Scientist: The target is a transcription regulator protein from Sphingomonas, or possibly one domain of it. The binding site is mostly helical, with a few loop residues, and our binder is a minibinder of 70 residues.

Target sequence: MTVARDAVSAGLRDFYLRTHRLLDGLMKDTGASFARARLLGYIHKEGPVRSTDIAESMAYAPRTVTVAIDALEREGLVRRDQDPADRRAKYISITDAGLAALCAAEPTKQRFVDSLYRALTDEEALQLARLIGKLNDRLEEIQAECAAEQAGSAG

Starting binder: SNLIPIVNVQPDALLLIDVLKDLDKETANRYYEEYKKDAIEFLKKKGVSDEEIEELFDEIDYEYEESRKQ

Predicted structure:
Amino acid sequence: MTVARDAVSAGLRDFYLRTHRLLDGLMKDTGASFARARLLGYIHKEGPVRSTDIAESMAYAPRTVTVAIDALEREGLVRRDQDPADRRAKYISITDAGLAALCAAEPTKQRFVDSLYRALTDEEALQLARLIGKLNDRLEEIQAECAAEQAGSAG
Amino acid sequence: SNLIPIVNVQPDALLLIDVLKDLDKETANRYYEEYKKDAIEFLKKKGVSDEEIEELFDEIDYEYEESRKQ
């Protein structure tokens, strides 16, 4: 069991890193790298948002968010707007150009995903989804256990 | 609470490396080294061993160096 668990953990890490490297290379010619597309996608879905919201939600270092947002703004893919109710607060929104970059990158991402899953039969893909689902369910249980322990400590 | 990472990856490092491509080498190196310093201090506070941190940044340093060759 320990050897199998180590193999799963190492495999997931390697798979994530290799997938990111390949997608980033393939998508860079489409107007948004994979790394930038993930950030733009979050801003599109959740925006307008502050940079602190991005850092917290995506678990990114605040300096990384600042540098990335500055770069995206320079390229016209996002914009900052001042909050009329709070002059210190700036909200970040995707622009039409940013949305176009996301949309332009999507076919390349989809072709990669399709090519990757040719390695699996439909049955294998379903079994993998079930196994991943079991781990995600366990993560939810662990999160609930942690919340219950902290609530009991606070009470 | 501390969640044990199943996959030890740093997605924000990969984003940073990507956006630094647009900057001159000296400016990019300064940003990268500051990120690395802050990330290492954060990981140490979370109890990640020096050996795990070194392994992580061996890979991230490689990614950064490769990004500068283009």
């Amino acid at each position: 069991m320990t050897v199998a668990r180590d193999a799963v953990s190492a495999g997931l890490r390697d798979f994530y890193l290799r997938t990111h490297r390949l997608l980033d290379g393939l998508m860079k010619d489409t107007g948004a790298s994979f790394a930038r597309a993930r950030l733009l996608g979050y801003i599109h879905k959740e925006g307008p948002v502050r940079s602190t919201d991005i850092a917290e939600s995506m678990a990114y270092a605040p300096r990384t968010v600042t540098v990335a947002i500055d770069a995206l703004e320079r390229e016209g893919l996002v914009r900052r707007d001042q909050d009329p109710a709070d002059r210190r607060a700036k909200y970040i929104s995707i622009t039409d150009a940013g949305l176009a970059a996301l949309c332009a990158a999507e076919p390349t991402k989809q072709r990669f995903v399709d090519s990757l899953y040719r390695a699996l039969t439909d049955e294998e893909a379903l079994q993998l989804a079930r196994l991943i689902g079991k781990l995600n369910d366990r993560l939810e249980e662990i999160q609930a256990e942690c919340a219950a322990e902290q609530a009991g400590s606070a009470g | 609470s501390n969640l044990i990472p199943i996959v030890n990856v740093q997605p924000d490092a990969l984003l940073l490396i990507d956006v630094l491509k647009d900057l001159d080498k000296e400016t990019a190196n300064r940003y990268y080294e500051e990120y690395k310093k802050d990330a290492i201090e954060f990981l140490k506070k979370k109890g990640v061993s020096d050996e795990e941190i070194e392994e992580l940044f061996d890979e991230i340093d490689y990614e950064y160096e490769e990004s500068r060759k283009q």

How do they fit together?

Colleague: Every structure and binding outcome here is a prediction from modeled complexes, not a measurement. The binder's first helix makes most of the contact, with L15 against target A35, L39, Y60, T64 and A68. Its second and third helices carry acidic residues that meet target arginines.

Scientist: The first trial changes the binder's first helix: P to H at position 11 and L to F at position 14. P11 rests on target Y16, and L14 on target H20. Is the variant better, worse or the same?

Colleague: Far better, by prediction, and it becomes the baseline. The pose shifts. H11 hydrogen-bonds to target Y16 and the M58 backbone and lies against Y60, while F14 spans target L17, H20 and R21. Added hydrogen bonding and a broader hydrophobic surface probably help, though neither mutation can be credited alone.

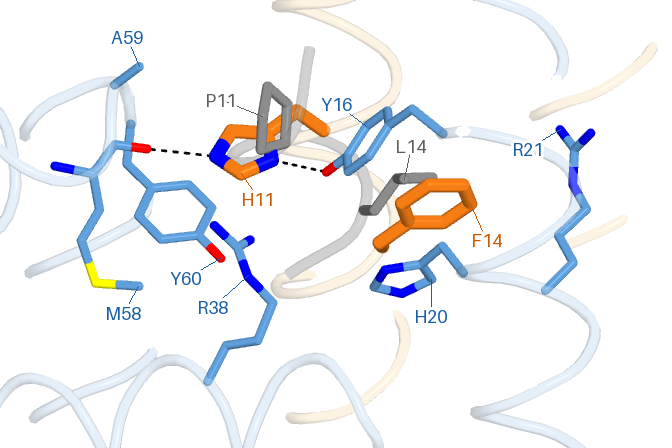
P to H at position 11 and L to F at position 14, with old side chains gray, new ones orange and target residues, including Y16, H20 and Y60, blue. Dashes in these pictures mark polar contacts in a single prediction; the description keeps to bonds found in a majority of the models.

Scientist: Take D to K at position 22, in a binder loop. D22 forms a salt bridge with target R36 but sits near the like-charged E75. What is the expected effect?

Colleague: It is expected to diminish binding sharply. K22 pairs with target E75 but now faces R36's positive charge, and binder H11 loses its contacts with target M58 and Y60. The charge reversal may unsettle the helix, since the local trade alone hardly explains so large a drop.

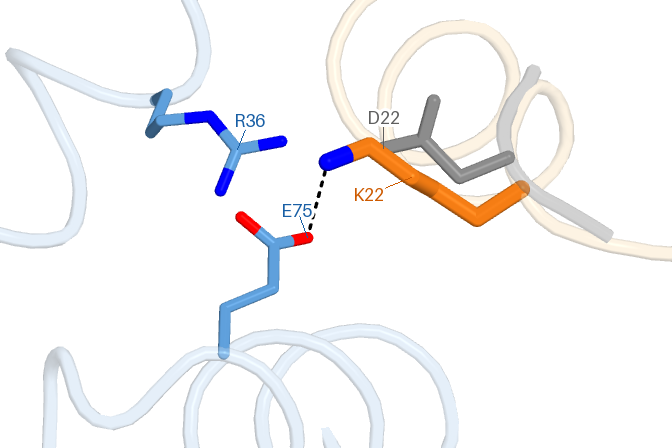
D to K at position 22, with target R36 and E75.

Scientist: Consider D to L at position 12 with D to Y at position 38. D12 touches target Y60 and T64 and hydrogen-bonds to the A61 backbone. D38, in the second helix, pairs with target R63. True or false: these boost affinity?

Colleague: False; predicted affinity falls steeply, and no reliable binding arrangement emerges. Leucine's side chain cannot hydrogen-bond and tyrosine lacks the negative charge, so either mutation could be responsible.

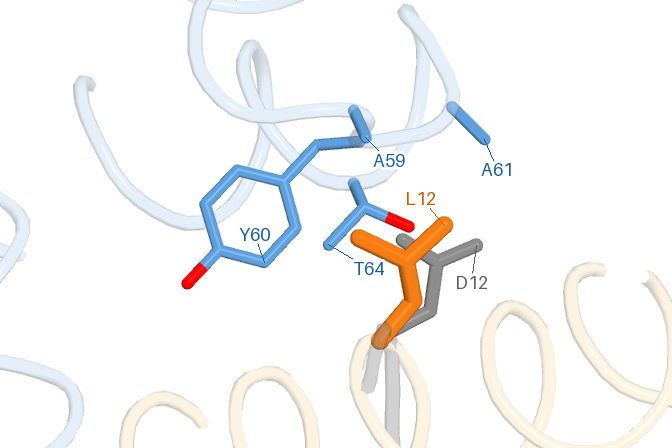
D to L at position 12, overlaid on the earlier design's pose, with target Y60, A61 and T64.

Scientist: What about F to Y at position 14 with E to M at position 52? F14 covers target L17, H20 and R21, while E52, in the third helix, has no lasting target contact. Does the variant lose affinity?

Colleague: Yes, a great deal in the prediction, and its placement is uncertain. The added hydroxyl may fit poorly where phenylalanine sits, but an indirect effect of M52 cannot be excluded.

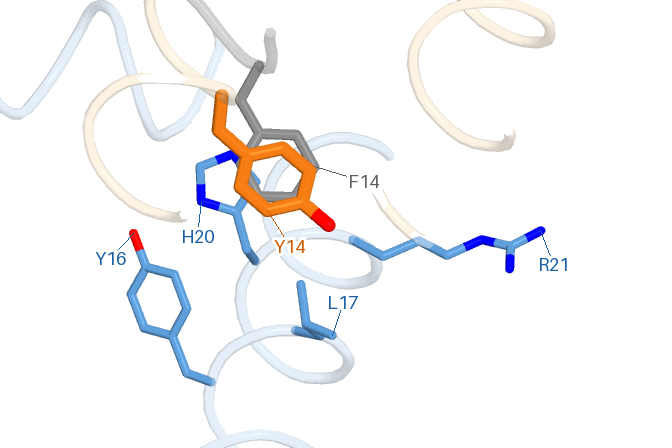
F to Y at position 14, with target L17, H20 and R21.

Scientist: In the third helix, E63 forms a salt bridge with target R21. Does E to W at position 63 make a weaker or stronger partner?

Colleague: Neither, the model suggests, so the baseline stays. W63 lies against target R21. Contact with the ring may compensate for the lost charge pair, or that pair may contribute little.

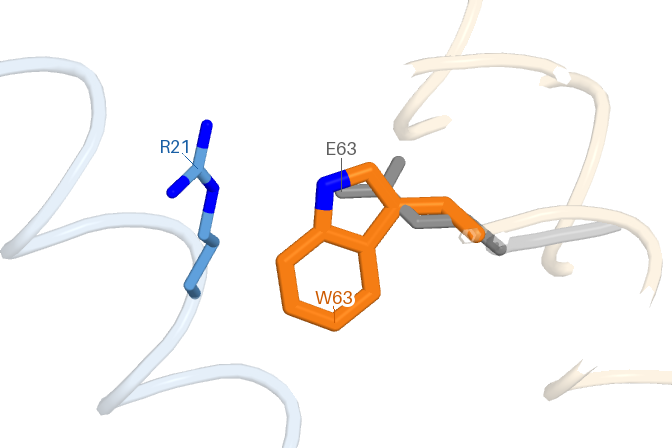
E to W at position 63, with target R21.

Scientist: Judge Y to F at position 31 with E to R at position 63. Y31, in the second helix, rests on target V67, and E63 pairs with target R21. Does binding drop?

Colleague: Yes, predicted binding drops. F31 touches target R63 and V67, and the new arginine pairs with target D24. Binder H11 trades its bonds to target Y16 and M58 for one to H20. That rearrangement may be the cost, whichever mutation causes it.

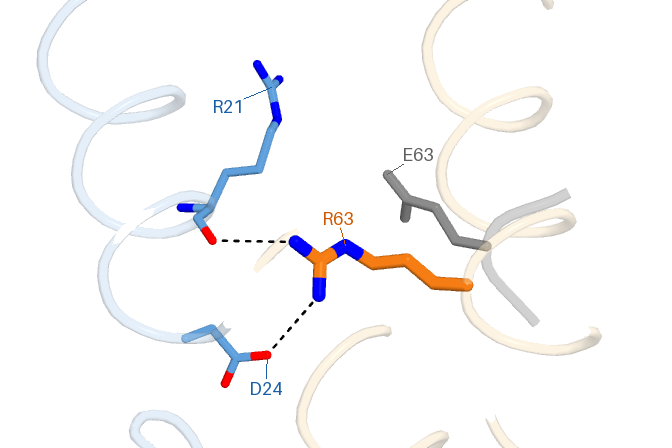
E to R at position 63, with target R21 and D24.

Scientist: How about H to F at position 11 and F to L at position 14? H11 hydrogen-bonds to target Y16 and M58, and F14 lies across target L17, H20 and R21. Better, worse or the same as the baseline?

Colleague: Far worse, as predicted, with no trustworthy pose. Phenylalanine cannot make histidine's hydrogen bonds, and leucine offers less surface than phenylalanine. Both losses could matter.

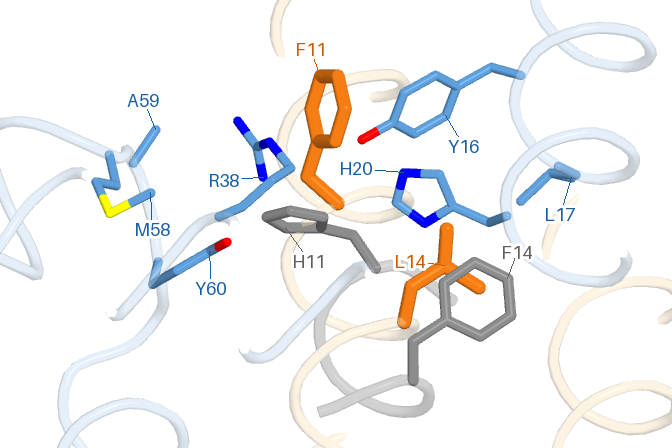
H to F at position 11 and F to L at position 14, with target Y16, L17, H20 and M58.

Scientist: Take H to W at position 11 with V to D at position 19. H11 has those same bonds and touches target Y60. V19, also in the first helix, meets target A68 and A71. What should we expect?

Colleague: Binding is expected to diminish greatly, and the model cannot place the binder reliably. Tryptophan may be too bulky, or aspartate may be costly to bury against alanines.

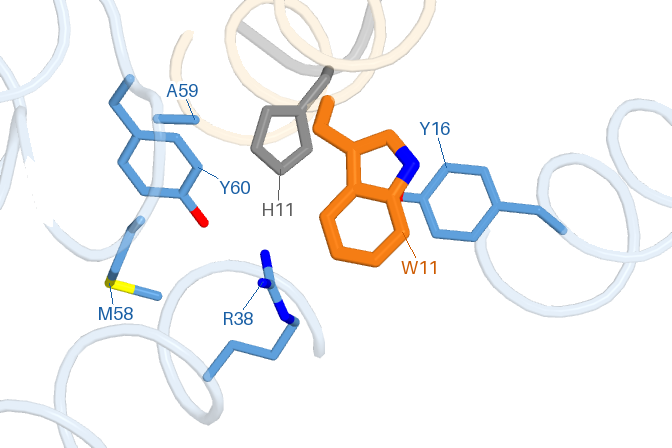
H to W at position 11, with target Y16, M58 and Y60.

Scientist: Near the start of the first helix, L3 leans on target R13. True or false: L to D at position 3 boosts affinity?

Colleague: True, predicted affinity goes up, and this is the new baseline. D3 stays against target R13 and adds a salt bridge to it, while binder D12 gains a hydrogen bond to target T64. An acid probably suits this spot because it complements arginine's charge.

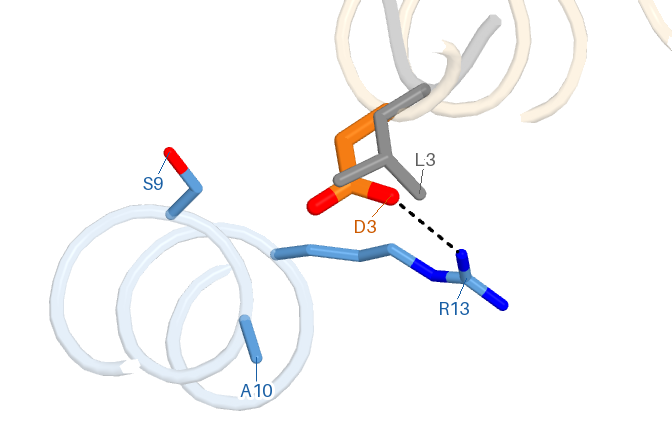
L to D at position 3, with target S9, A10 and R13.

Scientist: Consider D to M at position 22 with E to Y at position 34. In this baseline D22 sits near target E75, and E34, in the second helix, pairs with target R63. Is affinity lost?

Colleague: Yes, the predicted loss is large, with no dependable pose. Removing both acids near an arginine-rich surface may outweigh any relief from repulsion by target E75, but their separate effects are unknown.

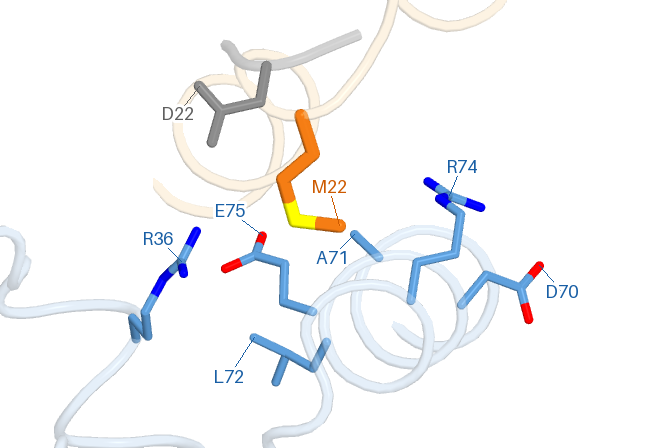
D to M at position 22, overlaid on the earlier design's pose, with target R36, R74 and E75.

Scientist: And E to D at position 63, where the glutamate pairs with target R21? Weaker or stronger?

Colleague: Apparently neither, by prediction, so we keep the baseline. The shorter D63 still makes the salt bridge. Given the similar result with tryptophan, this position seems fairly tolerant.

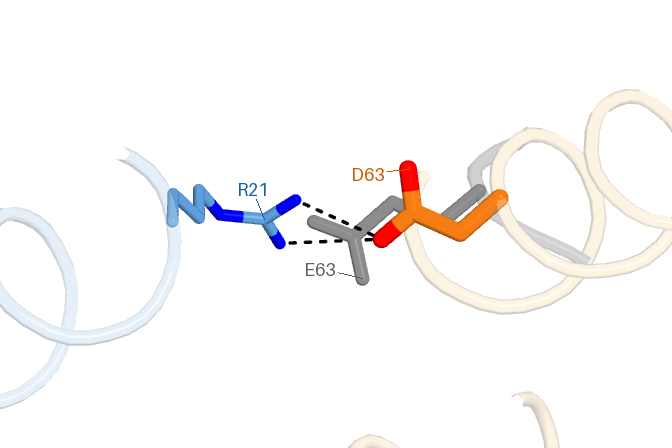
E to D at position 63, with target R21.

Scientist: Judge D to N at position 12 with V to S at position 19. D12 touches target Y60 and hydrogen-bonds to T64 and the A61 backbone. V19 meets target A68 and A71. Does binding drop?

Colleague: No, predicted binding climbs, and both mutations enter the baseline. N12 keeps aspartate's contacts, and S19 sits against target V67 and A68. Binder D3 gains a hydrogen bond to target S9 and binder D22 pairs with target R74, although binder D38 loses its bridge to target R63. A neutral amide may be easier to bury, or serine may let the helix settle closer; this trial cannot separate them.

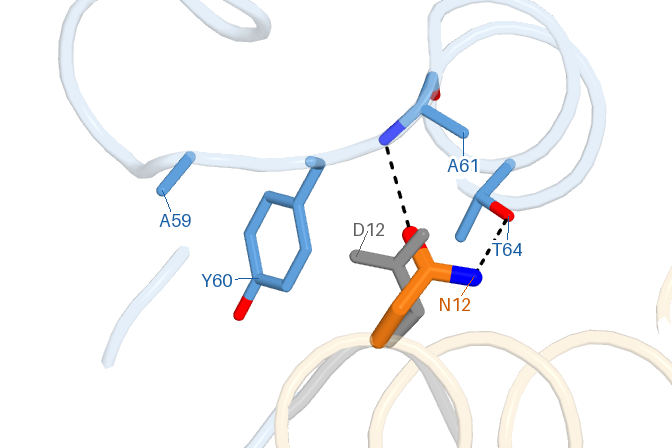
D to N at position 12, with target Y60, A61 and T64.

Scientist: What about F to Q at position 14, replacing the ring that covers target L17, H20 and R21? Better, worse or the same?

Colleague: Worse, the model says. Q14 only grazes target H20, R21, D24 and A35, and binder D3 loses hydrogen bonds to target S9 and A10. As a lone mutation, it supports the idea that the ring's close packing steadies the helix.

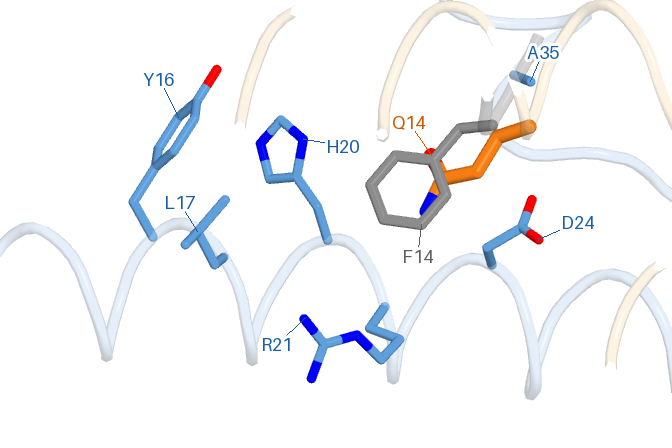
F to Q at position 14, with target L17, H20, R21 and D24.

Scientist: Take Y to S at position 31 with E to D at position 59. Y31 rests on target R63 and V67, and E59, in the third helix, now pairs with target R21. What is the expected effect?

Colleague: Much weaker binding is expected. S31 makes no persistent contact, and D59 scarcely reaches target R21. Both side chains are probably too short to support the interface, though their shares of the loss are unclear.

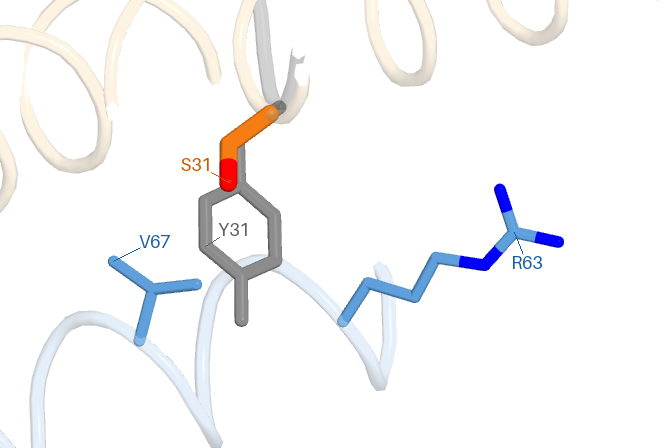
Y to S at position 31, with target R63 and V67.

Scientist: Consider N to F at position 12 with L to R at position 23. N12 hydrogen-bonds to target A61 and T64, while L23, in a loop, just brushes target R74. True or false: affinity rises?

Colleague: False; predicted affinity goes far down, and the pose is unresolved. Phenylalanine brings bulk without side-chain hydrogen bonding, and the new arginine could repel target R74.

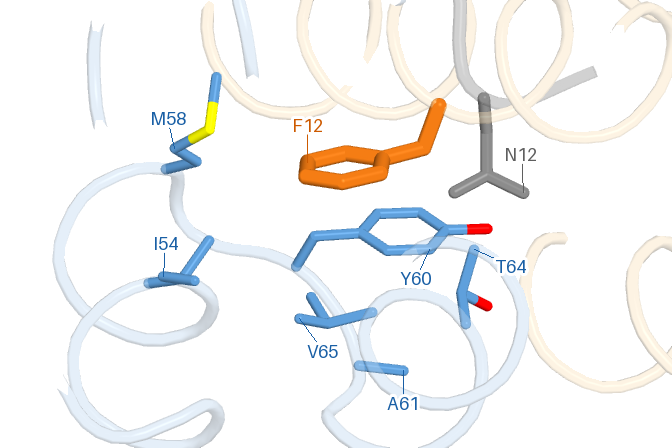
N to F at position 12, with target Y60, A61 and T64.

Scientist: How about D to M at position 18 with S to T at position 19? D18 hydrogen-bonds to target S33 and pairs with R36, and S19 meets target V67 and A68. Does the variant lose affinity?

Colleague: Yes, heavily in the prediction, with no convincing pose. Losing D18's polar interactions is a plausible cause. Threonine could contribute, though the similarly shaped valine was accommodated earlier.

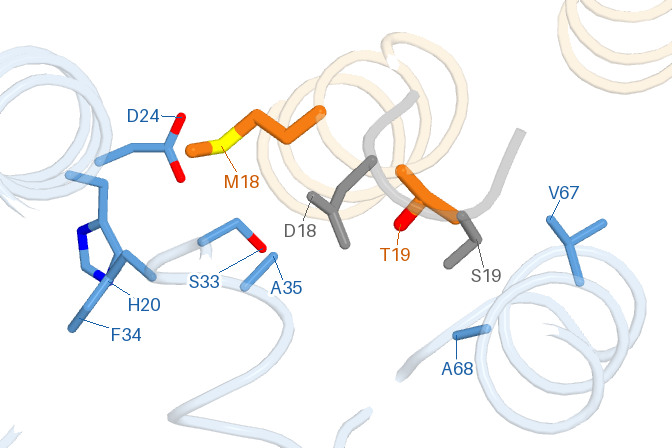
D to M at position 18 and S to T at position 19, with target S33, A35, V67 and A68.

Scientist: Take N to H at position 12. N12 lies against target Y60 and hydrogen-bonds to T64 and the A61 backbone. Weaker or stronger?

Colleague: Much weaker, it appears from the model. H12 keeps the bond to target T64 but loses the one to A61, and binder D3 loses its bonds to target S9 and A10. The ring probably cannot match the geometry that aspartate and asparagine share.

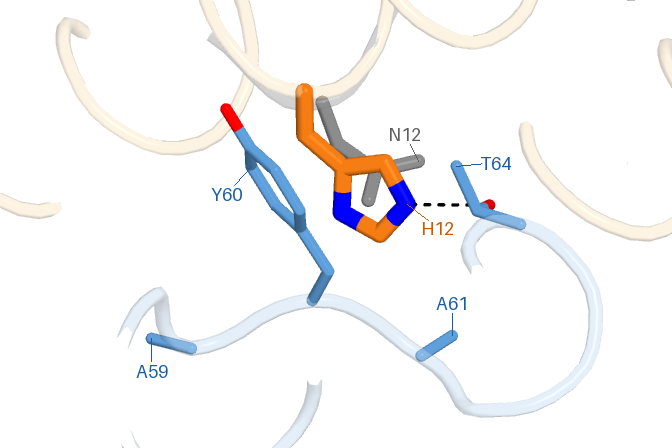
N to H at position 12, with target Y60, A61 and T64.

Scientist: Which design comes out best overall?

Colleague: The one combining L to D at position 3, P to H at 11, D to N at 12, L to F at 14 and V to S at 19. It is predicted to bind far better than the start, and its modeled interface is confident.

Its sequence: SNDIPIVNVQHNAFLLIDSLKDLDKETANRYYEEYKKDAIEFLKKKGVSDEEIEELFDEIDYEYEESRKQ

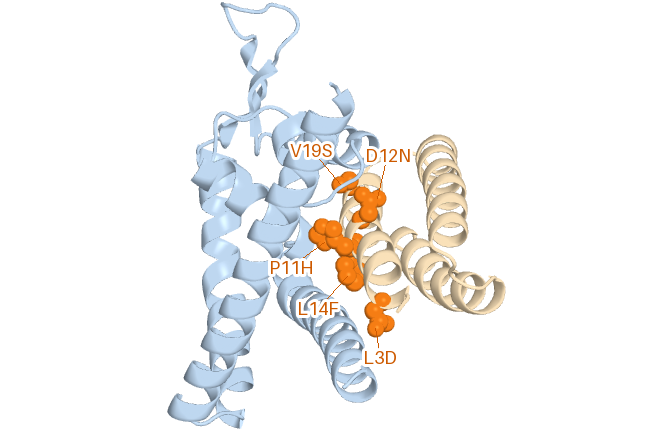
The whole final complex, with the target pale blue, the binder pale orange and side chains that differ from the start as orange spheres.

Scientist: So what does this target want from a binder?

Colleague: The predictions favor a first helix with an acid at position 3 for target R13, a compact hydrogen-bonding residue such as asparagine at 12 for target A61 and T64, and phenylalanine at 14 across target L17, H20 and R21. Histidine at 11 and serine at 19 also feature, though each arrives alongside another mutation. Binder L15 and L16 supply hydrophobic contact, but neither is varied.

Around that core, the predictions favor keeping the binder's Y31 against target V67 and its acids at 18, 22, 34 and 59 facing target arginines, mostly on evidence from paired mutations. Position 63 accepts aspartate or tryptophan without gain. They argue against rings at 12, glutamine at 14 and lysine at 22 and, more tentatively, against larger rings at 11 or shortening the side chains at 31 and 59.